User: What surface does this minibinder cover on its target, a HigA family addiction module antidote protein from Dyella?

Target sequence: MIKNPVHPGLILQEDVLAPLELTVTTAAERLGVSRVALSRVLNGRAGISSELAIRLEKAGAGKAETWVKLQADYDLAIARKTSIRNVHPLAA

Starting binder: MSKEEKRKARIRKKIKLKILKKKLKEFKKLAKKYADTEFGEDILETYNLMKETLKEAKKSDDPKEVTRYYFTFLVLRRHMIVSLKNSLQ

The predicted pose of the binder on its target:
Amino acid sequence: MIKNPVHPGLILQEDVLAPLELTVTTAAERLGVSRVALSRVLNGRAGISSELAIRLEKAGAGKAETWVKLQADYDLAIARKTSIRNVHPLAA
Amino acid sequence: MSKEEKRKARIRKKIKLKILKKKLKEFKKLAKKYADTEFGEDILETYNLMKETLKEAKKSDDPKEVTRYYFTFLVLRRHMIVSLKNSLQ
């Protein structure tokens, strides 16, 4: 099980923006989001929302389901590193 | 689309598919290398998603859809490679 998945923002930068030679400003304009919002995602300070995943899909940058999956995998890995206590089986 | 645009789109599709096929073969080697590790299930799942994505890209005659599958494949691939490297350190 992958325990330290990469933040999807790095993948967006390296597989989408960089190969297309897009600046953060130009990419934000084409995706219809603010530059600040996109920058936070690319720097790993915010997750890829379902809305952003759909915008990426409409812009031709992969399927929304793929981006949502990558973000969910990251979020789950982070959550697994926290101490979660007081949980008992649902089946008696 | 004009006839010329359709011809260019088919050429671009062939180039993209050639890239994806090569990267799929390389990734299969990675999946075999780590098959019996704690990472094996996740890597195999990614390999199967990449394989299905390539299959869908081959079927499509819509240049926008082909591009979407192309990026889907590359995104799945890099995410697993980098995440695996992070987890091995």

Reply: The binder's third helix lies across a largely hydrophobic patch formed by the target's I11, V16, L20, W67 and L70, with D15 at its edge. The binder also reaches the target's N-terminal stretch, M1 to V6, and its G60 to K63 loop. All structures and binding outcomes here come from computation, not from measurement. Each mutant is compared with the template, the best design so far.

User: The binder's F71 rests against the target's D15, V16, L20 and A61. What does F71->S do?

Reply: This mutant is predicted to bind worse. Serine keeps the contact with A61 and hydrogen-bonds to the target's G62 backbone, but no longer reaches the others. That bond probably cannot replace a ring covering hydrophobic surface.

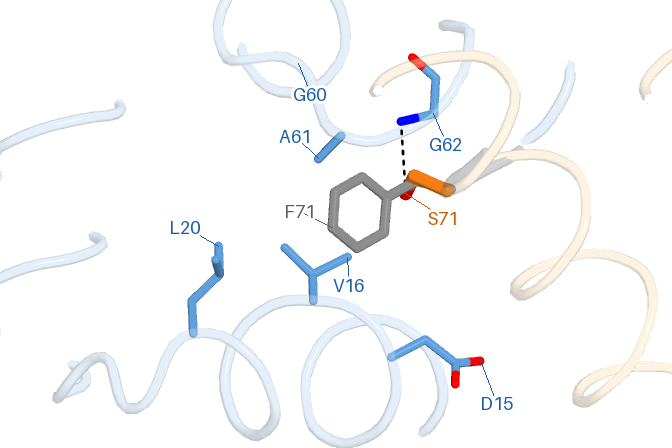
F71->S near the target's D15, V16, L20, A61 and G62, with the old side chain gray, the new one orange and target residues blue. In every panel, a dashed line is a polar contact in that particular model; the text follows the consensus of the predictions, so the two can differ.

User: How about E38->L + M80->R? E38 has a backbone hydrogen bond with the target's M1 and a salt bridge with K3, while M80 touches I2.

Reply: The pair comes out behind in the prediction. The backbone bond survives and arginine still touches I2, but the salt bridge goes, as does the contact between the binder's L84 and I2. Either edit could be responsible.

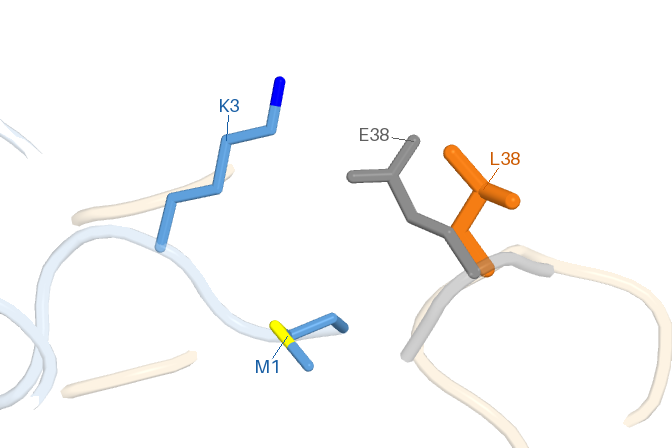
E38->L beside the target's M1 and K3.

User: The binder's S87 hydrogen-bonds to the target's backbone at K3 and N4. What happens with S87->A?

Reply: It is predicted to weaken binding. Alanine only grazes the target's I2, and the binder's E38 loses hold of M1 and K3. The serine hydroxyl likely helps position the target's N-terminal stretch.

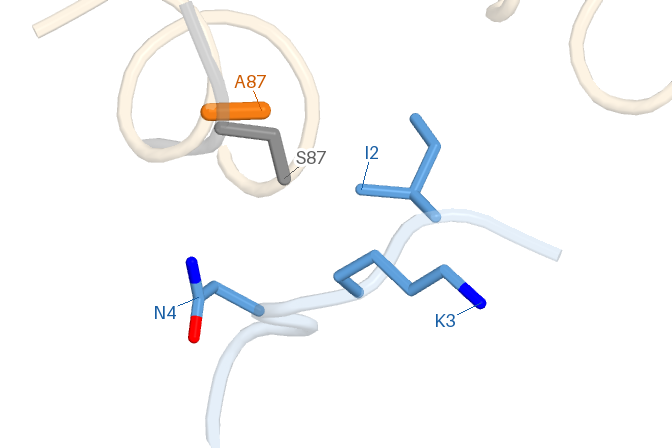
S87->A with the target's I2, K3 and N4.

User: And L49->N, where the leucine just brushes the target's K69?

Reply: Predicted binding is essentially unchanged, so the template stays. Asparagine makes no lasting target contact, suggesting that this marginal position contributes little.

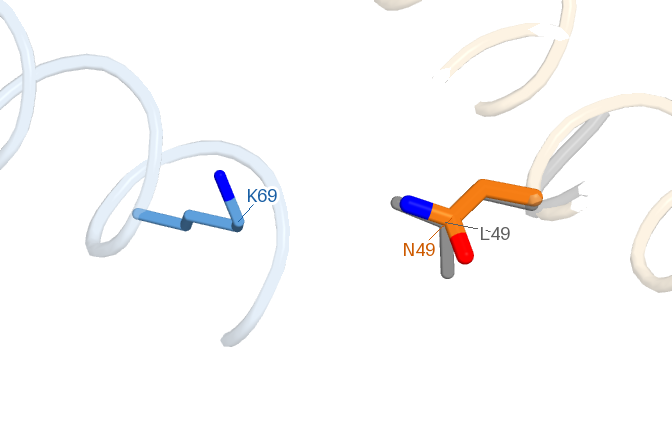
L49->N near the target's K69.

User: Take F39->Y + K64->N. F39 lies against the target's M1 and I2, and K64 has no stable contact.

Reply: This mutant is predicted to bind better and becomes the template. Tyrosine touches the same residues, and N64 has no stable contact either. The contacts do not explain the gain, and neither edit can be credited alone.

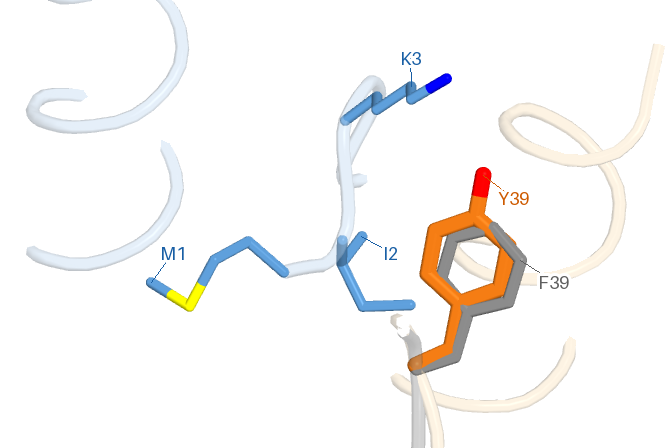
F39->Y alongside the target's M1, I2 and K3.

User: What about R78->Y + H79->Q? R78 touches the target's I11, E14 and D15, forming a salt bridge with D15. H79 sits against V6, I11 and L70.

Reply: Together they are predicted to impair binding severely. The complex cannot be placed reliably, so the new contacts are unknown. Changing a charge pair and a packed ring at once may disrupt the center of the interface.

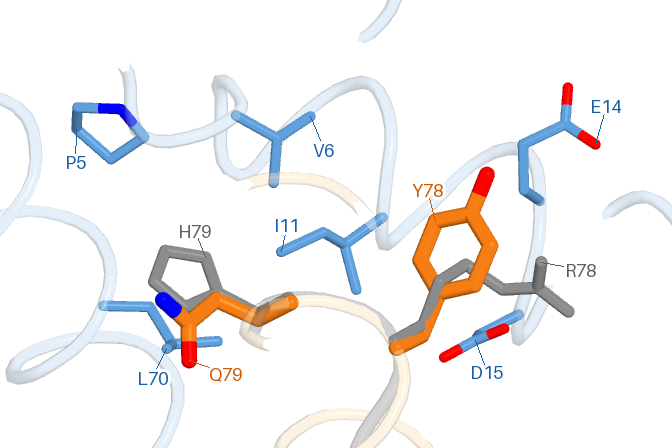
R78->Y + H79->Q with the target's V6, I11, E14, D15 and L70.

User: The binder's N86 leans on the target's N4. How does N86->D fare?

Reply: It is predicted to diminish binding. Aspartate hardly reaches N4. The shape is similar, so the likely cost is the new charge or the loss of the amide's hydrogen-bond donor.

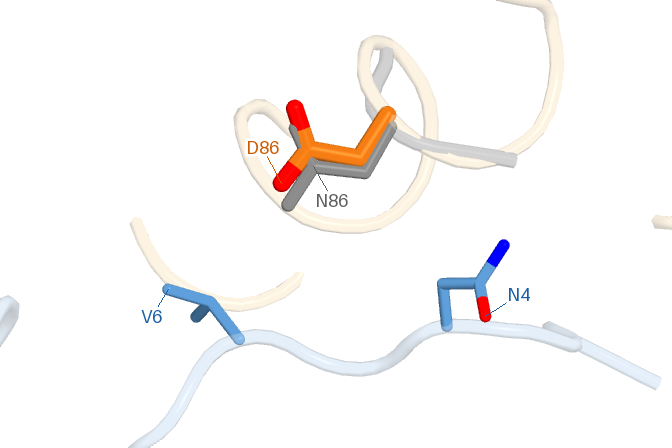
N86->D near the target's N4 and V6.

User: Consider E45->D + V75->Y. E45 skims the target's K69, and V75 nestles against I11 and W67.

Reply: The mutant comes out far behind in the prediction. D45 has no lasting contact. Tyrosine spreads onto the target's D15, V16 and A61, while the binder's F71 loses V16 and L20. The larger ring plausibly crowds its neighbor out, though its effect is not separated from that of E45->D.

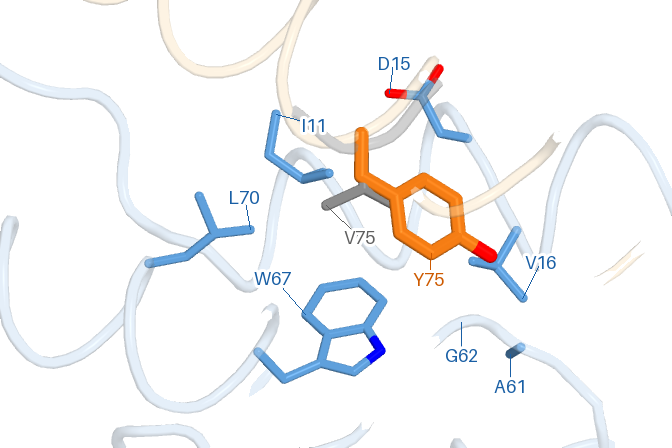
V75->Y among the target's I11, D15, V16, A61 and W67.

User: What does R78->E do, given the arginine's contacts with the target's I11 and E14 and its salt bridge with D15?

Reply: On this template it is predicted to bind worse. Glutamate still touches I11 and D15, but puts a negative charge next to D15. Trading attraction for repulsion may account for the loss.

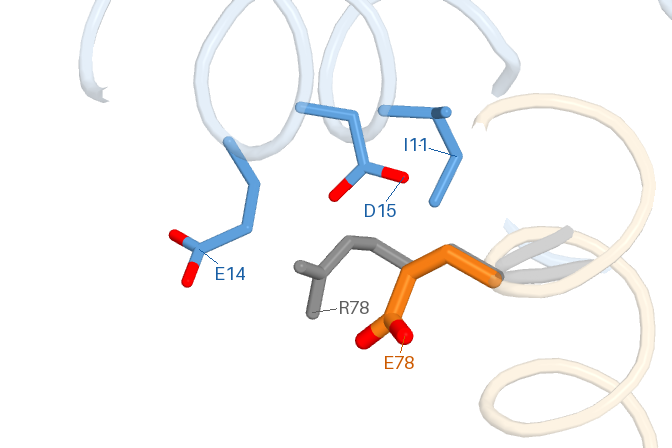
R78->E facing the target's I11, E14 and D15.

User: The binder's R68 now lies along the target's E57, G60 and G62. What about R68->M?

Reply: The edit is predicted to strengthen binding, and it joins the template. Methionine leaves E57 and settles on G60, G62 and K63, and the binder's T72 also packs against K63. An uncharged, flexible chain may fit this glycine-rich loop better, especially beside a lysine.

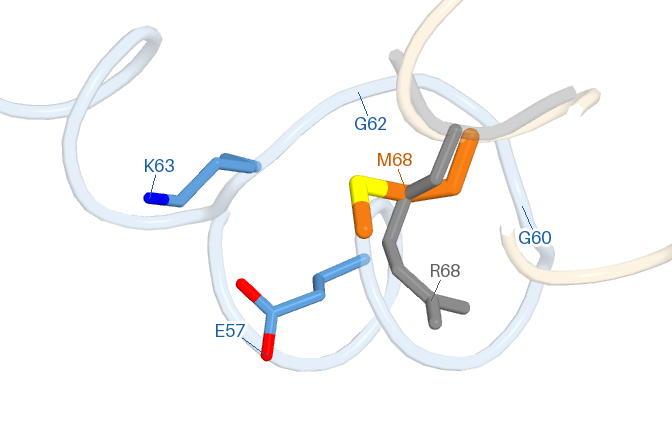
R68->M by the target's E57, G60, G62 and K63.

User: With M68 present, R78 touches the target's I11 and D15 and forms salt bridges with E14 and D15. How does R78->E fare here?

Reply: The prediction shows no real difference, and R78 stays. Glutamate again sits close to the like-charged D15, so the contacts do not explain why the penalty disappears. The arginine's value seems to depend on the rest of the design.

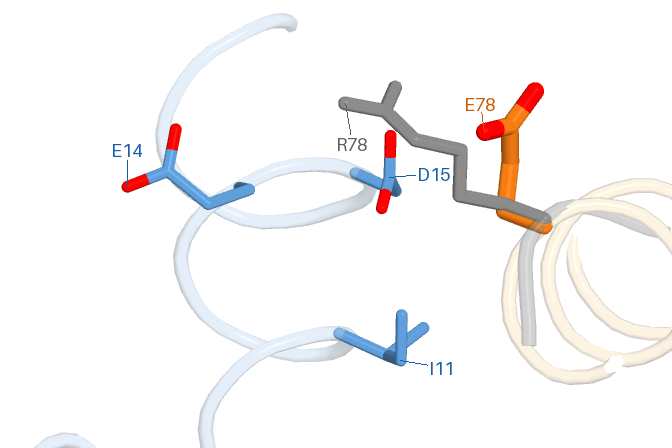
R78->E with the target's I11, E14 and D15.

User: And V82->Q, where the valine meets the target's V6?

Reply: It is predicted to bind about as well, leaving the template as it is. Glutamine keeps the V6 contact, although the binder's H79 loses its own, and E38 and Y39 lose M1. A polar side chain seems acceptable if it can still rest on V6.

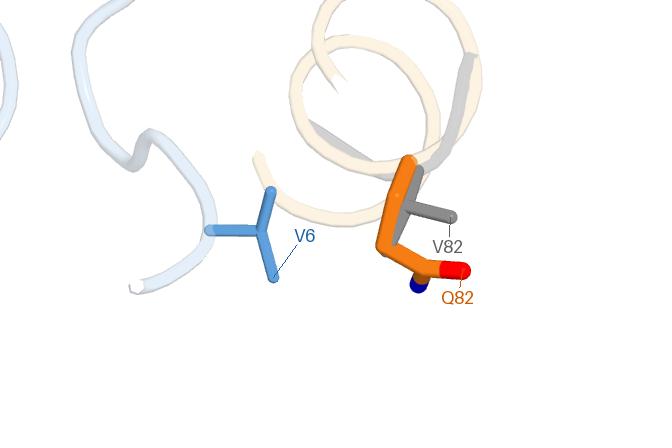
V82->Q against the target's V6.

User: What of D42->F + R78->Y? D42 touches the target's M1 and I2 and hydrogen-bonds to their backbone. R78 meets I11 and pairs with E14 and D15.

Reply: A much worse binder is predicted. Phenylalanine retains only packing on I2, while tyrosine lies on I11, E14 and D15 without salt bridges. Losing polar anchors at both sites probably hurts, but their shares are unknown.

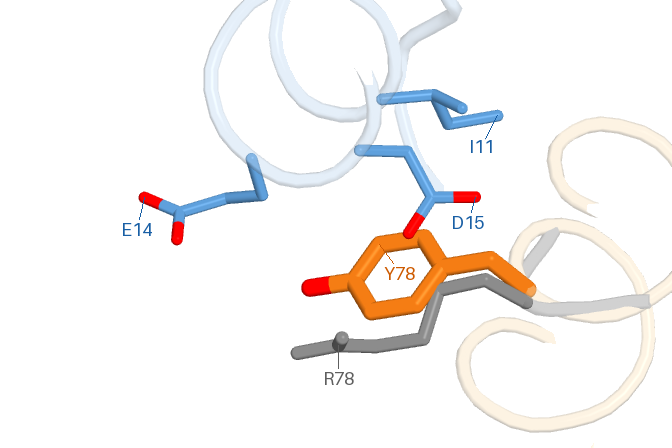
R78->Y beside the target's I11, E14 and D15.

User: The binder's L76 presses on the target's T66. What follows from L76->Q?

Reply: Binding is predicted to weaken. Glutamine makes only glancing contact with T66. Leucine's compact, nonpolar shape likely fits the threonine better.

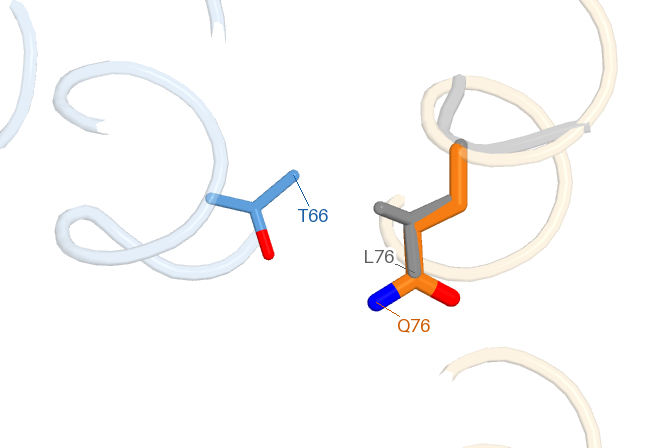
L76->Q next to the target's T66.

User: How about E38->D + T72->A? E38 has its backbone bond with the target's M1 and its salt bridge with K3. T72 touches K63 and T66 and hydrogen-bonds to the K63 backbone.

Reply: These edits are predicted to impair binding. The shorter aspartate keeps the backbone bond but loses the salt bridge. Alanine, lacking a hydroxyl, loses the K63 bond and touches G62 instead. Both losses could contribute.

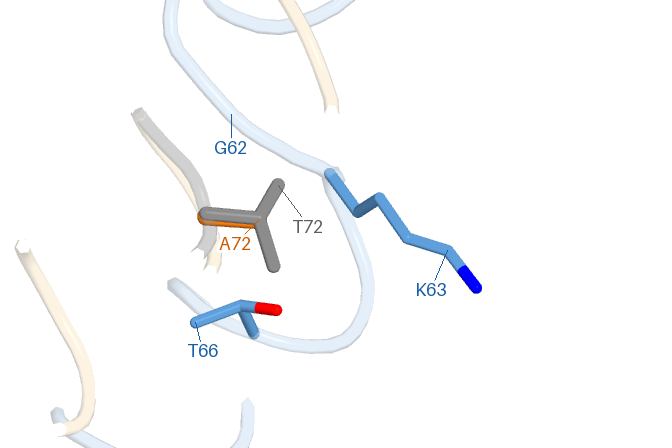
T72->A near the target's G62, K63 and T66.

User: Take E45->S + L76->Y, with E45 grazing the target's K69 and L76 resting on T66.

Reply: This mutant falls far behind in the prediction. Serine has no stable contact, while tyrosine touches T66 and even hydrogen-bonds to it. The contacts offer no clear explanation, though the ring may be too bulky here.

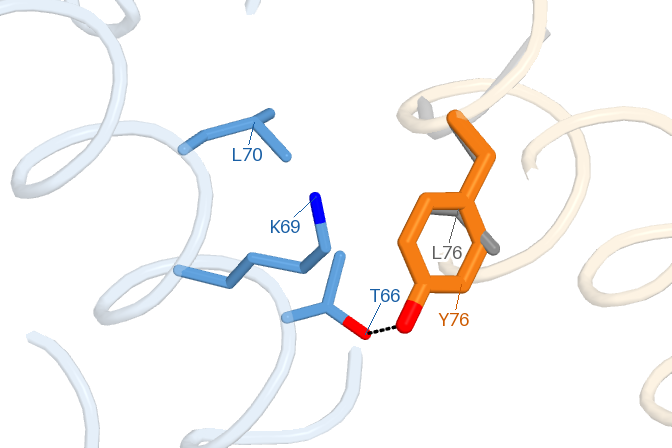
L76->Y with the target's T66, K69 and L70.

User: And T67->S + L76->Y? The binder's T67 lightly touches the target's G60, and L76 sits on T66.

Reply: It too is predicted to bind far worse. The binder shifts: S67 has no lasting contact, Y76 lands on the target's I2, and Y39 leaves M1 and I2. Tyrosine is common to both mutants and so is the likelier cause, although it never appears alone.

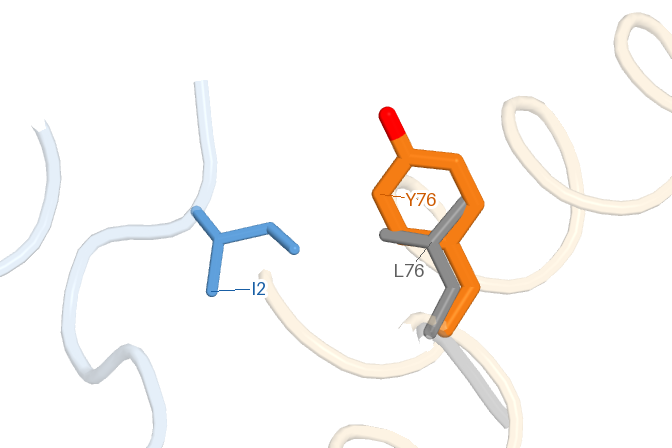
L76->Y near the target's I2, with the old binder laid onto the new pose.

User: The binder's M80 lies against the target's I2. What does M80->Q do?

Reply: It is predicted to improve binding and becomes the template. Glutamine only brushes I2, and the binder's E38 and Y39 lose contacts with the target's N-terminus. Elsewhere, N64 hydrogen-bonds to the target's K58 backbone, M68 forms a backbone bond with G60, and V75 reaches L70. Loosening one end may let the helix seat better along the rest.

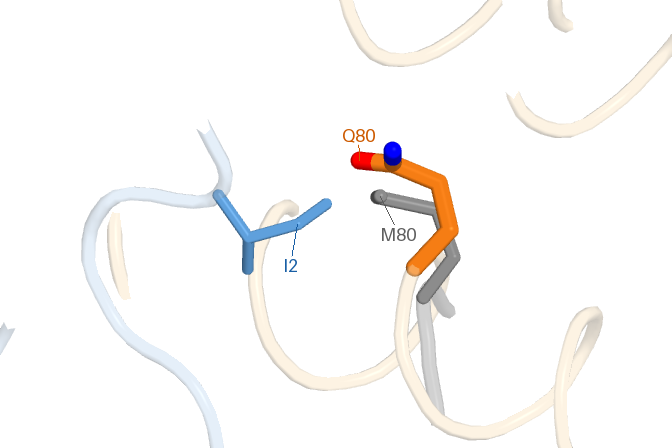
M80->Q beside the target's I2.

User: Which design is best overall?

Reply: That template, carrying F39->Y + K64->N + R68->M + M80->Q. It is predicted to bind far better than the start, with a confidently modelled interface.

Final binder: MSKEEKRKARIRKKIKLKILKKKLKEFKKLAKKYADTEYGEDILETYNLMKETLKEAKKSDDPNEVTMYYFTFLVLRRHQIVSLKNSLQ

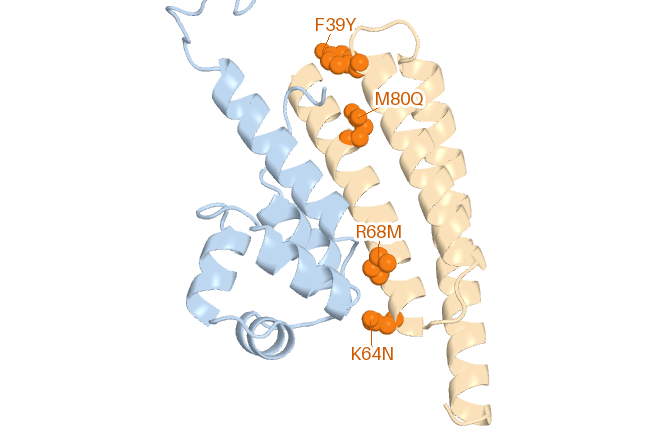
The final complex, with the target pale blue, the binder pale orange and side chains that differ from the start as orange spheres.

User: So what does this target want from a binder?

Reply: The predictions favor a helix with well-fitted hydrophobic side chains: F71 on the target's V16, L20 and A61, a small V75 on I11, W67 and L70, and L76 on T66. Methionine is preferred over arginine at binder position 68, against the glycine-rich loop, and glutamine over methionine at 80.

Polar contacts surround that core in the final model. The binder's T72 bonds to the target's K63 backbone, D42 to the M1 backbone, and H79 to D73. A neutral N86 and the hydroxyl of S87 hold N4. R78 pairs with D15, though its predicted benefit depends on the template. Binder positions 49 and 82 tolerate the polar replacements tried.

The predictions argue against serine at 71, glutamine at 76, aspartate at 86 and alanine at 87. They also discourage tyrosine at 75, 76 or 78, although that evidence comes only from paired edits.